# A nanobody against ribonuclease P protein subunit p14

A small, uncharged serine lies just past three consecutive acidic residues in a loop of ribonuclease P protein subunit p14 (isoform X2, from Scomber). This loop, two others and a helix formed the site addressed by a 125-residue nanobody. All structures and binding outcomes described here came from computation, not measurement.

Target sequence: MKSDNKKDEPAVFKRVVSKNASPYNYMKVSLVLEDESTRLTAIELKQFIITGLKSLYGEVGAALSFDLLKYDEDTLTAFLRVSSRGLVKLWSSLTLLGFYQNQACAFRVLQVSPFLLALTGNSRDLQLD

Starting nanobody: EVQLQASGGGFVQPGGSLRLSCAASGYNFSTYNMGWFRQAPGKEREFVSAINAGGSGSTYYADSVKGRFTISRDNSKNTVYLQMNSLRAEDTATYYCAPVVRRRGRFRVRNDDYWGQGTQVTVSS

The two are predicted to dock like this:
Amino acid sequence: MKSDNKKDEPAVFKRVVSKNASPYNYMKVSLVLEDESTRLTAIELKQFIITGLKSLYGEVGAALSFDLLKYDEDTLTAFLRVSSRGLVKLWSSLTLLGFYQNQACAFRVLQVSPFLLALTGNSRDLQLD
Amino acid sequence: EVQLQASGGGFVQPGGSLRLSCAASGYNFSTYNMGWFRQAPGKEREFVSAINAGGSGSTYYADSVKGRFTISRDNSKNTVYLQMNSLRAEDTATYYCAPVVRRRGRFRVRNDDYWGQGTQVTVSS
């Protein structure tokens, strides 16, 4: 048994702090379209986002993996998961998408967090009405 | 040129059924939300029904036809349909199909230049 005070060393604390880095980031977004009746399935929404990635970053961008975790087709509100290294690419592609099929559109990035619960807390607040 | 051809109208007794068809050409039908409007003599056109191009295919109905009419579409045939059941005298009108847009809670034709000739529906005993 080694009873020196090595476990209190600053180097150990540095390693513990670095364990809080999330490999993922989460985005809450909504798609706003000129036509209030237009709806997209989850597949259609994901395909639309991929076109933006491809437009801005080419085939490398089209290969960027992201997940659609939750999607409300009635409000066009989506929760996306992406690697932290891919966040800037996904975010800039969403910002640059301005036209869907035959109408103007815009993504509103409502929240970005390394923790999914931060995004769902806002959803709970919206459900109080 | 955009062409919209409504057909399937006719004379029918109250309580009867008709199925309207609207064939579209000259544009990318599968990306447009489509709707039916009707106009009786001396009245303005009024919204009847609409169907989304994408998503889960949501449908919308005017209160006066809800439960009696069913809208559908077949993108492979560039055609939108209106099944009209339990027809009433008040349903007598010329029926038109058109691409639609919803703004401020109301459906309107996307462009007035896209109206076709329509198809007459007459419900009379």

Residues are numbered sequentially along each chain, not by an antibody scheme. The serine was the target's Ser37, preceded by Glu34, Asp35 and Glu36. Each mutant was made from the working design, the best so far, and compared with it.

## 1. Y32V

The binder's Tyr32, in CDR1, rested against the target's Asn102. Following Y32V, the complex showed greatly impaired predicted binding. No reliable binding geometry emerged, so valine's contacts could not be read. Its short side chain probably could not replace the ring's broad surface.

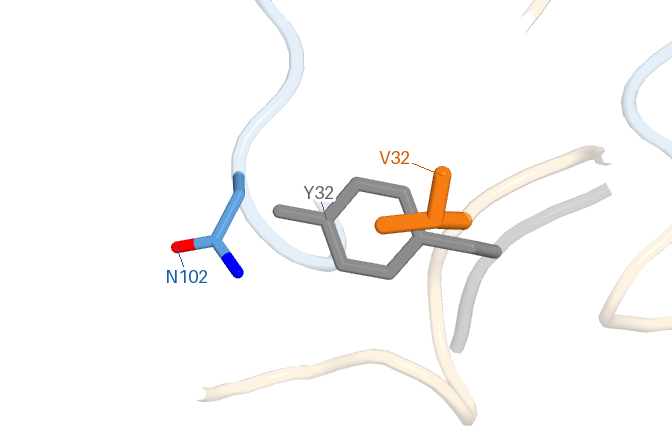
Y32V beside the target's Asn102, with the old side chain gray, the new one orange and target residues blue. Each close-up shows one of several predicted models, with close polar atoms joined by dashes; the text counts only contacts that most of the models share.

## 2. R110P

In CDR3, the binder's Arg110 hydrogen-bonded to the target's Asn102, including its backbone. Once R110P was introduced, the modelled interaction weakened sharply. The nanobody could not be placed with confidence. Proline donates no hydrogen bonds and restricts the backbone, and either property may have mattered.

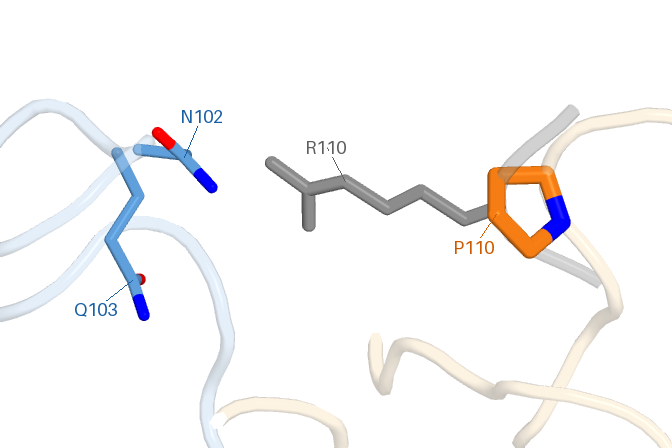
R110P with the target's Asn102 and Gln103.

## 3. S58R

The binder's Ser58, in CDR2, had no lasting contact with the target. When S58R was introduced, the complex was predicted to be tighter. Arg58 formed a salt bridge with the target's Asp74 and lay along its Arg39. Reaching these residues apparently outweighed bringing like charges together. S58R entered the working design.

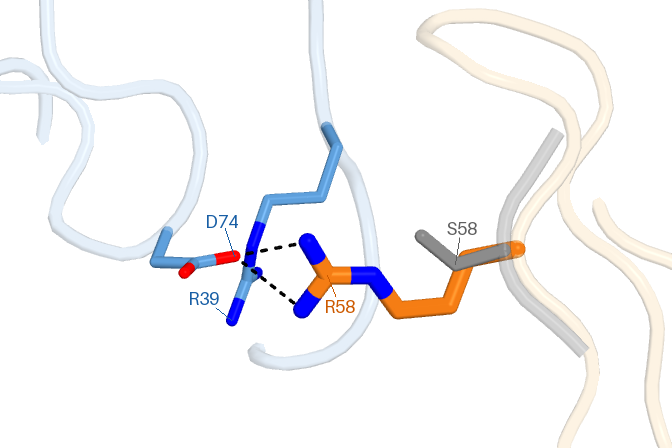
S58R with the target's Arg39 and Asp74.

## 4. R110Y

The binder's Arg110 still hydrogen-bonded to the target's Asn102. With R110Y, the predicted affinity fell. Tyrosine only grazed Asn102, and the binder's Thr31 lost its backbone hydrogen bond to that residue. Together with the proline result, this suggested a need for arginine's long, flexible hydrogen-bond donor, and Arg110 stayed.

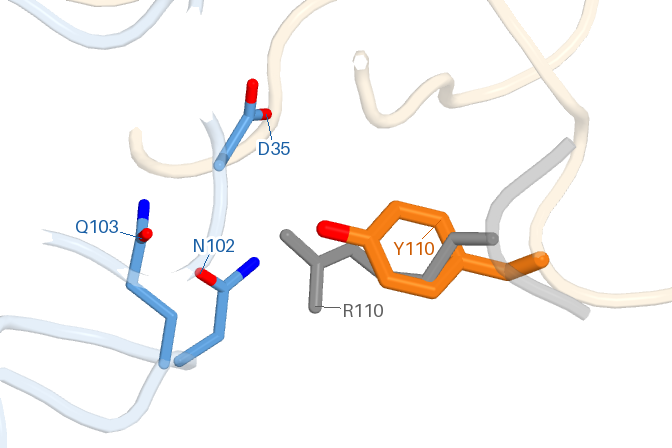
R110Y with the target's Asp35, Asn102 and Gln103.

## 5. F107E

The binder's Phe107, in CDR3, lay against the target's Ser37. Following F107E, computed binding was severely impaired. Glutamate made no persistent target contact. The edit removed an aromatic surface and brought negative charge toward an acidic loop, both plausible costs.

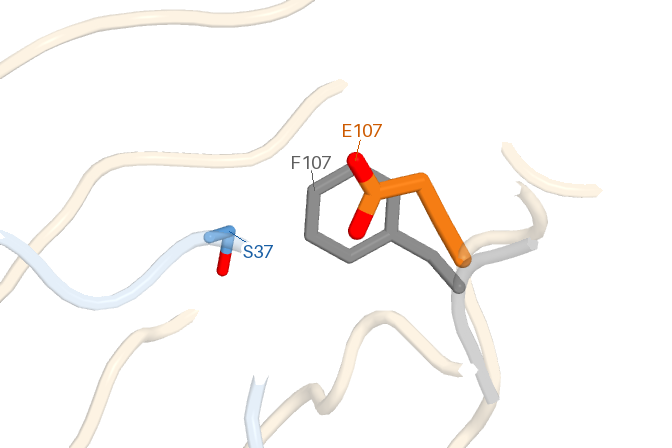
F107E with the target's Ser37.

## 6. V101I

The binder's Val101, also in CDR3, touched the target's Asp35. Once V101I was introduced, the predicted interaction strengthened. Isoleucine kept that contact and also reached the target's Glu34. Even acidic residues offer nonpolar carbon surface, and the extra methylene probably covered more of it. V101I was carried forward with S58R.

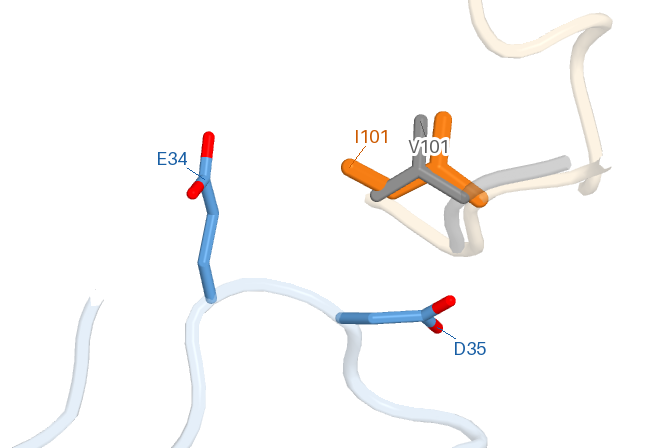
V101I with the target's Glu34 and Asp35.

## 7. R104L

The binder's Arg104, in CDR3, hydrogen-bonded through its backbone to the target's Glu36. When R104L was introduced, the modelled complex was about as tight as before. Leucine preserved that bond, while the binder's Arg103 traded its salt bridge with the target's Glu34 for a bond to that residue's backbone. The side chain at 104 seemed to matter little, and the edit was not kept.

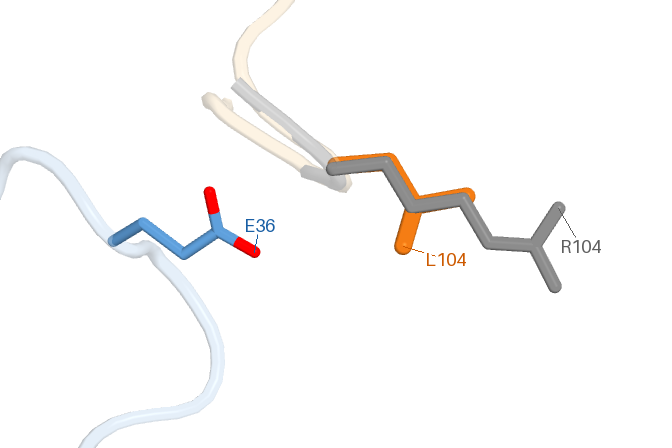
R104L with the target's Glu36.

## 8. S56F

In CDR2, the binder's Ser56 hydrogen-bonded to the target's Glu73 through side chain and backbone. With S56F, the computed affinity fell. Phenylalanine leaned on the target's Thr41 instead. The binder's Arg58 gained a salt bridge with Glu73, but its Asn33 lost a hydrogen bond to the target's Ser37. A bulky ring seemed a poor exchange for a small polar group, and serine remained.

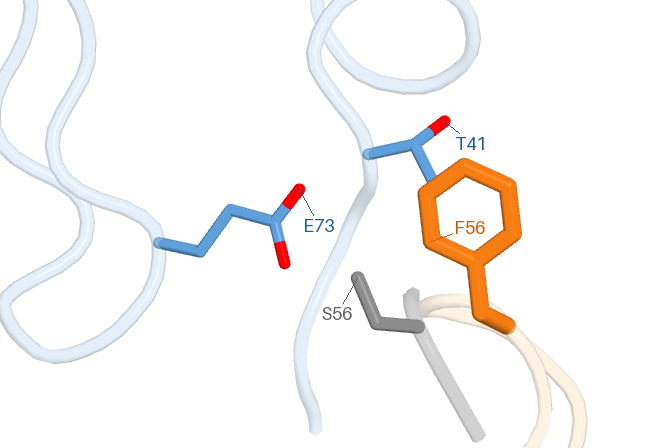
S56F with the target's Thr41 and Glu73.

## 9. V100T

The binder's Val100, in CDR3, only brushed the target's Asp35. Following V100T, the complex showed improved predicted binding. Threonine's contact was equally marginal, but others shifted. The binder's Tyr32 gained a hydrogen bond to the target's Asn102, and its Asn52 gained contact with Thr38 and a bond to the Arg39 backbone. The binder's Asn33, Gly55 and Ser56 lost bonds to the target's Ser37, Arg39 and Glu73, respectively. The benefit was perhaps indirect, since local contacts did not explain it. V100T joined the working design.

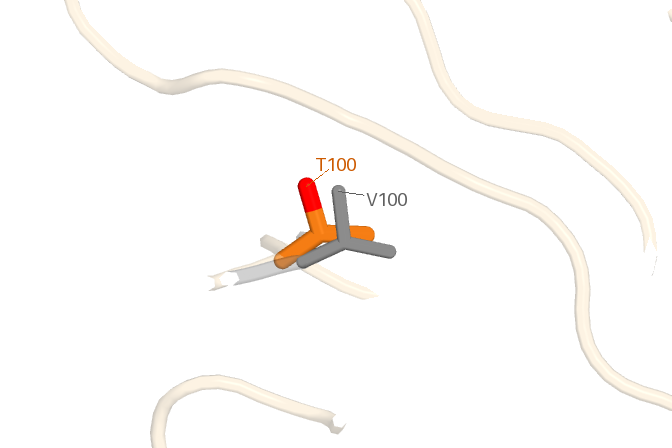
V100T, with no target residue close enough to be drawn.

## 10. R104K

The binder's Arg104 still held the target's Glu36 through its backbone. Once R104K was introduced, the predicted interaction persisted essentially unaltered. Lysine kept that bond, though the binder's Tyr32 lost its hydrogen bond to the target's Asn102. As with leucine, the main chain appeared to do the work. Arg104 was left in place.

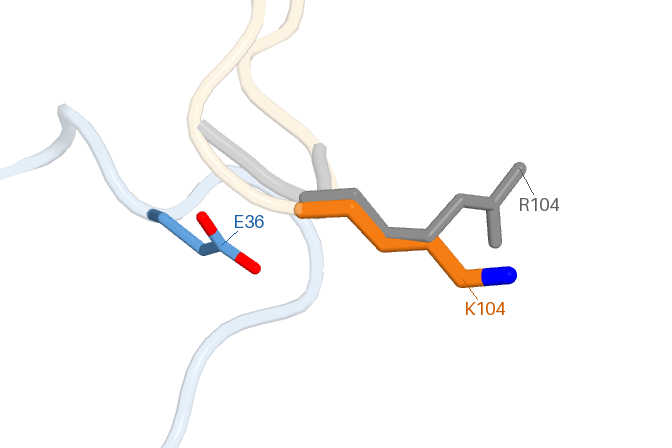
R104K with the target's Glu36.

## 11. N33D

The binder's Asn33, in CDR1, hydrogen-bonded to the target's Asp35 and Thr38. When N33D was introduced, the complex was predicted to be far weaker. No dependable arrangement of the chains was found. Aspartate has nearly the same shape as asparagine, but it lacks the amide donor and would probably repel Asp35.

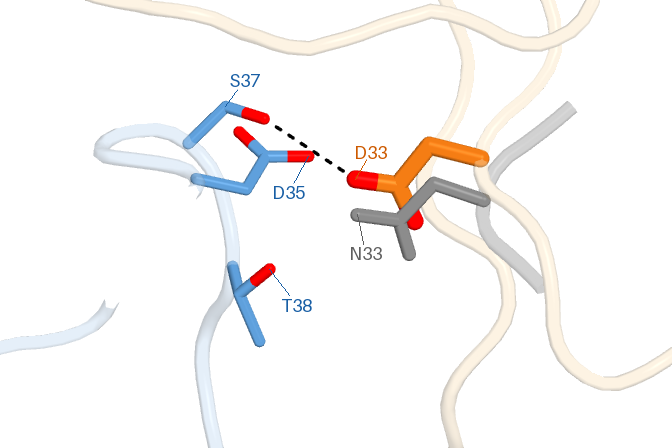
N33D with the target's Asp35, Ser37 and Thr38.

## 12. T31I

In CDR1, the binder's Thr31 touched the target's Gln101 and hydrogen-bonded to its Asn102. With T31I, the predicted affinity stayed roughly where it was. Isoleucine lay against both residues and bonded to Asn102 through its backbone. The binder's Gly55 and Ser56 regained their backbone bonds, while its Tyr32 lost the bond to Asn102 and its Arg58 the bridge to the target's Glu73. Gains and losses apparently balanced, and threonine stayed.

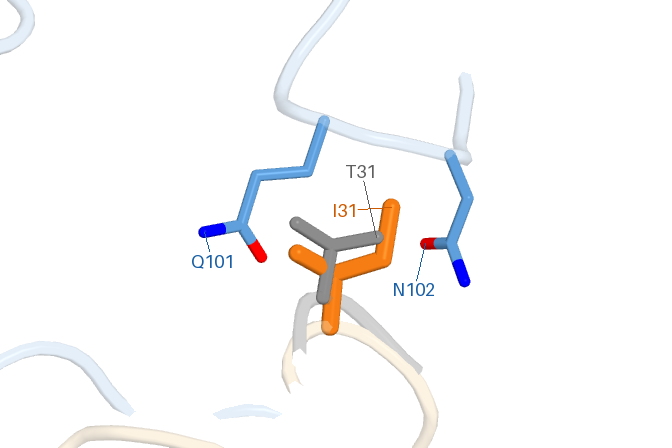
T31I with the target's Gln101 and Asn102.

## 13. F107M

The binder's Phe107 still covered the target's Ser37. Following F107M, modelled binding was impaired. Methionine scarcely reached the serine, and the hydrogen-bond rearrangement that had accompanied V100T was reversed. Methionine cost less than glutamate had, but hydrophobicity alone seemed insufficient without the flat, rigid ring. Phe107 was retained.

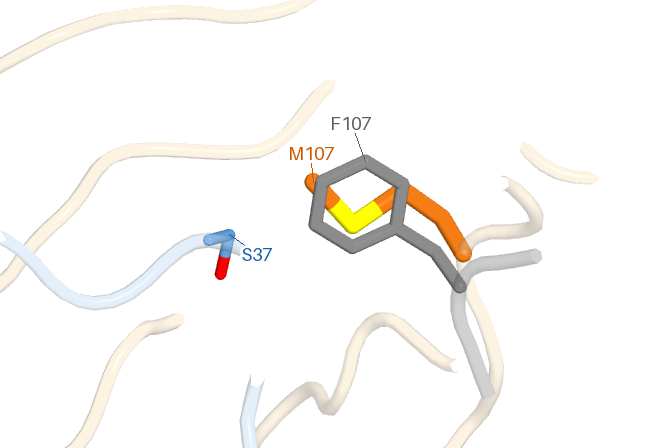
F107M with the target's Ser37.

## 14. R58Y

The binder's Arg58 now lay along the target's Arg39 and formed salt bridges with its Glu73 and Asp74. Once R58Y was introduced, the computed interaction remained about as strong. Tyrosine rested on Arg39 and Glu73 and hydrogen-bonded to Asp74. A large side chain with a polar tip evidently could serve without a charge, perhaps helped by relief of repulsion from Arg39. The working design kept arginine.

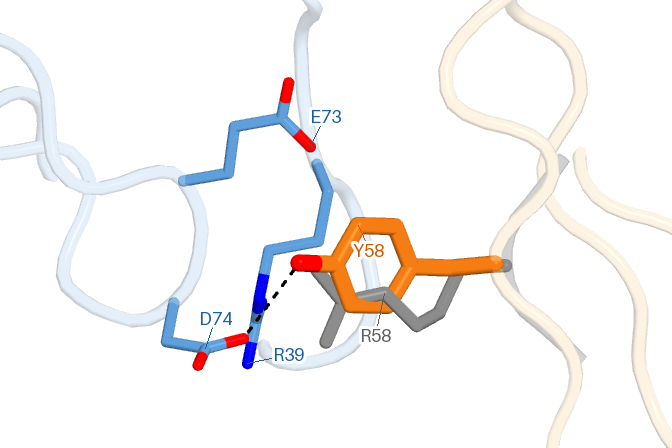
R58Y with the target's Arg39, Glu73 and Asp74.

## 15. R58G

The same binder arginine, spanning the target's Arg39, Glu73 and Asp74, was next changed to glycine. When R58G was introduced, the predicted complex was much weaker. Glycine maintained no target contact, and the binder's Asn52 lost its hold on the target's Thr38 and Arg39. Reach appeared to be what arginine and tyrosine shared and what serine and glycine lacked.

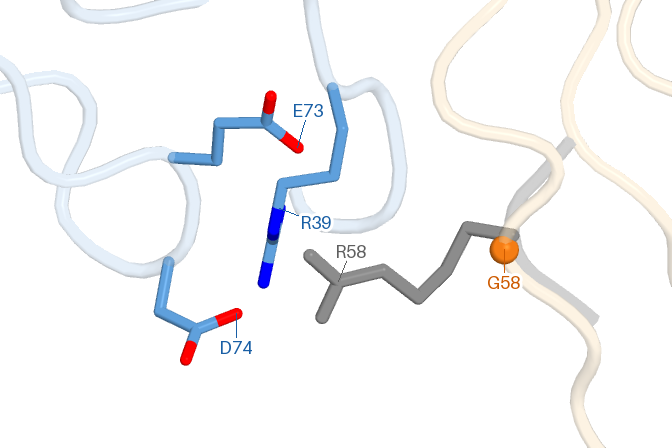
R58G with the target's Arg39, Glu73 and Asp74.

## 16. N52E

The binder's Asn52, in CDR2, hydrogen-bonded to the backbone of the target's Ser37 and Arg39 and touched Thr38. With N52E, the predicted affinity fell steeply. Glutamate pressed against Ser37 and Arg39 without those bonds. The binder's Asn33 regained its bond to Ser37, but its Tyr32 and framework Tyr60 lost theirs to the target's Asn102 and Ser37. A longer side chain with no donor probably could not match this stretch of backbone.

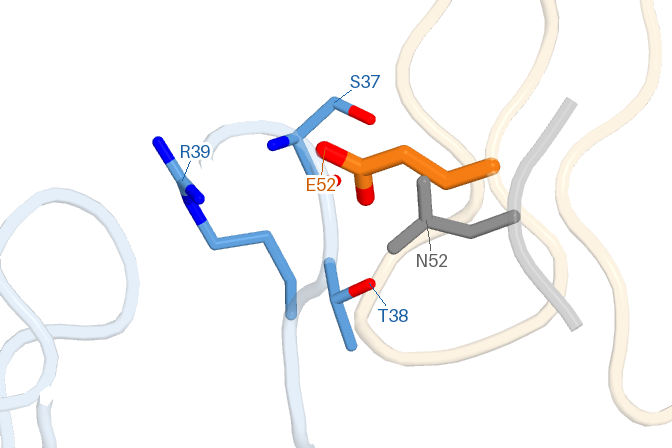
N52E with the target's Ser37, Thr38 and Arg39.

## 17. N33K

The binder's Asn33 still linked the target's Asp35 and Thr38. Following N33K, computed binding was greatly impaired. Lysine did form a salt bridge with Asp35 and a hydrogen bond to the target's Ser37. However, the binder's Asn52 released the target's Thr38 and Arg39, and its Tyr32 lost the bond to Asn102. Since either charge fared badly, the position seemed to need a compact, neutral amide.

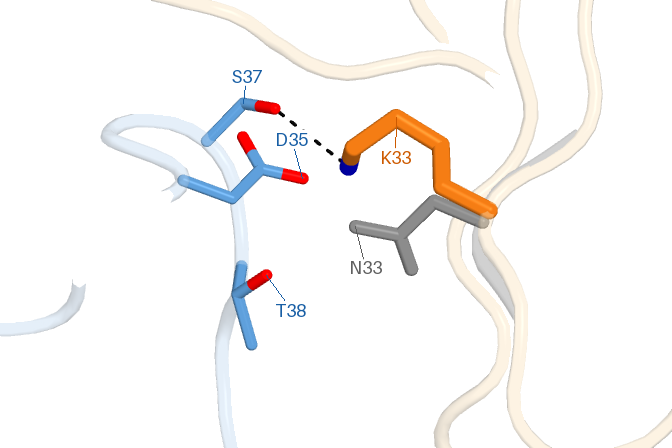
N33K with the target's Asp35, Ser37 and Thr38.

## 18. N52S

The binder's Asn52 still spanned the target's Ser37, Thr38 and Arg39. Once N52S was introduced, the modelled interaction weakened. Serine kept only the bond to the Ser37 backbone. The binder's Asn33, Gly55 and Ser56 regained earlier bonds, but its Thr31 and Tyr32 lost theirs to the target's Asn102, and its Arg58 lost the bridge to Glu73. Serine cost less than glutamate, yet seemed too short to replace the amide, so Asn52 stayed.

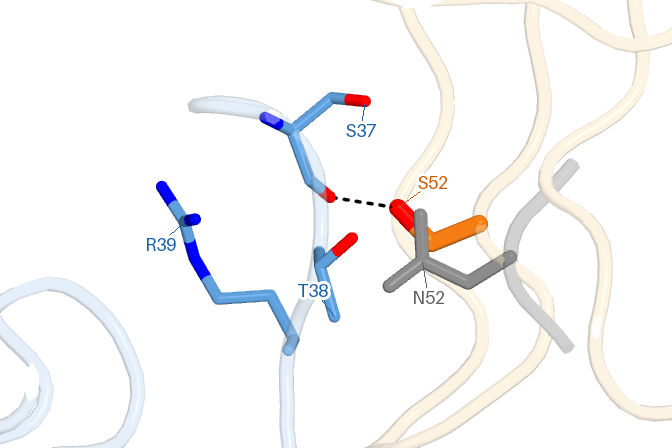
N52S with the target's Ser37, Thr38 and Arg39.

## The resulting design

The best design carried S58R, V100T and V101I. It was predicted to bind far better than the starting nanobody, with a confidently modelled interface.

Final sequence: EVQLQASGGGFVQPGGSLRLSCAASGYNFSTYNMGWFRQAPGKEREFVSAINAGGSGRTYYADSVKGRFTISRDNSKNTVYLQMNSLRAEDTATYYCAPTIRRRGRFRVRNDDYWGQGTQVTVSS

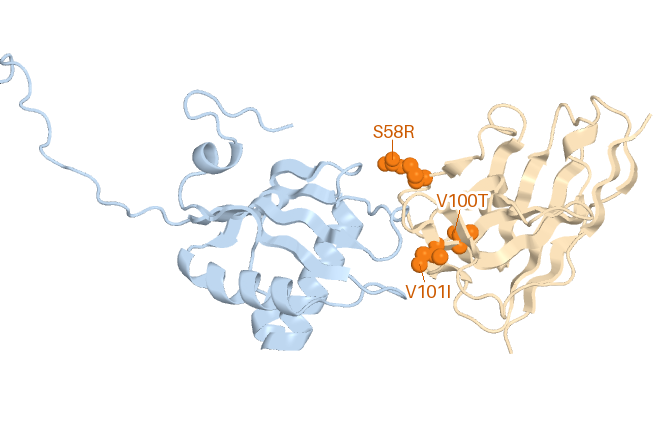
The whole final complex, with the target pale blue, the binder pale orange and the side chains changed by S58R, V100T and V101I as orange spheres.

## What the target wanted

Along the target's loop from Glu34 to Arg39, the predictions favored close fit and neutral hydrogen bonding: asparagine at binder positions 33 and 52, an aromatic ring at 107 over Ser37, and isoleucine at 101 against Glu34 and Asp35. The CDR3 backbone at 102, 104 and 105 held the target's Glu36, and position 104 tolerated both leucine and lysine. Threonine was preferred to valine at 100, for unclear reasons.

On one flank, the predictions favored a long, polar-tipped side chain at binder position 58, arginine or tyrosine, reaching the target's Arg39, Glu73 and Asp74. On the other, the target's Asn102 was best met by the binder's Tyr32 and Arg110, while position 31 accepted threonine or isoleucine.

The predictions argued against acidic residues at binder positions 33, 52 and 107, a bulky ring at 56, and shortened side chains at 32, 52 and 58. Nor did they reward positive charge automatically at this acidic site: lysine at 33 formed a salt bridge and still greatly weakened predicted binding.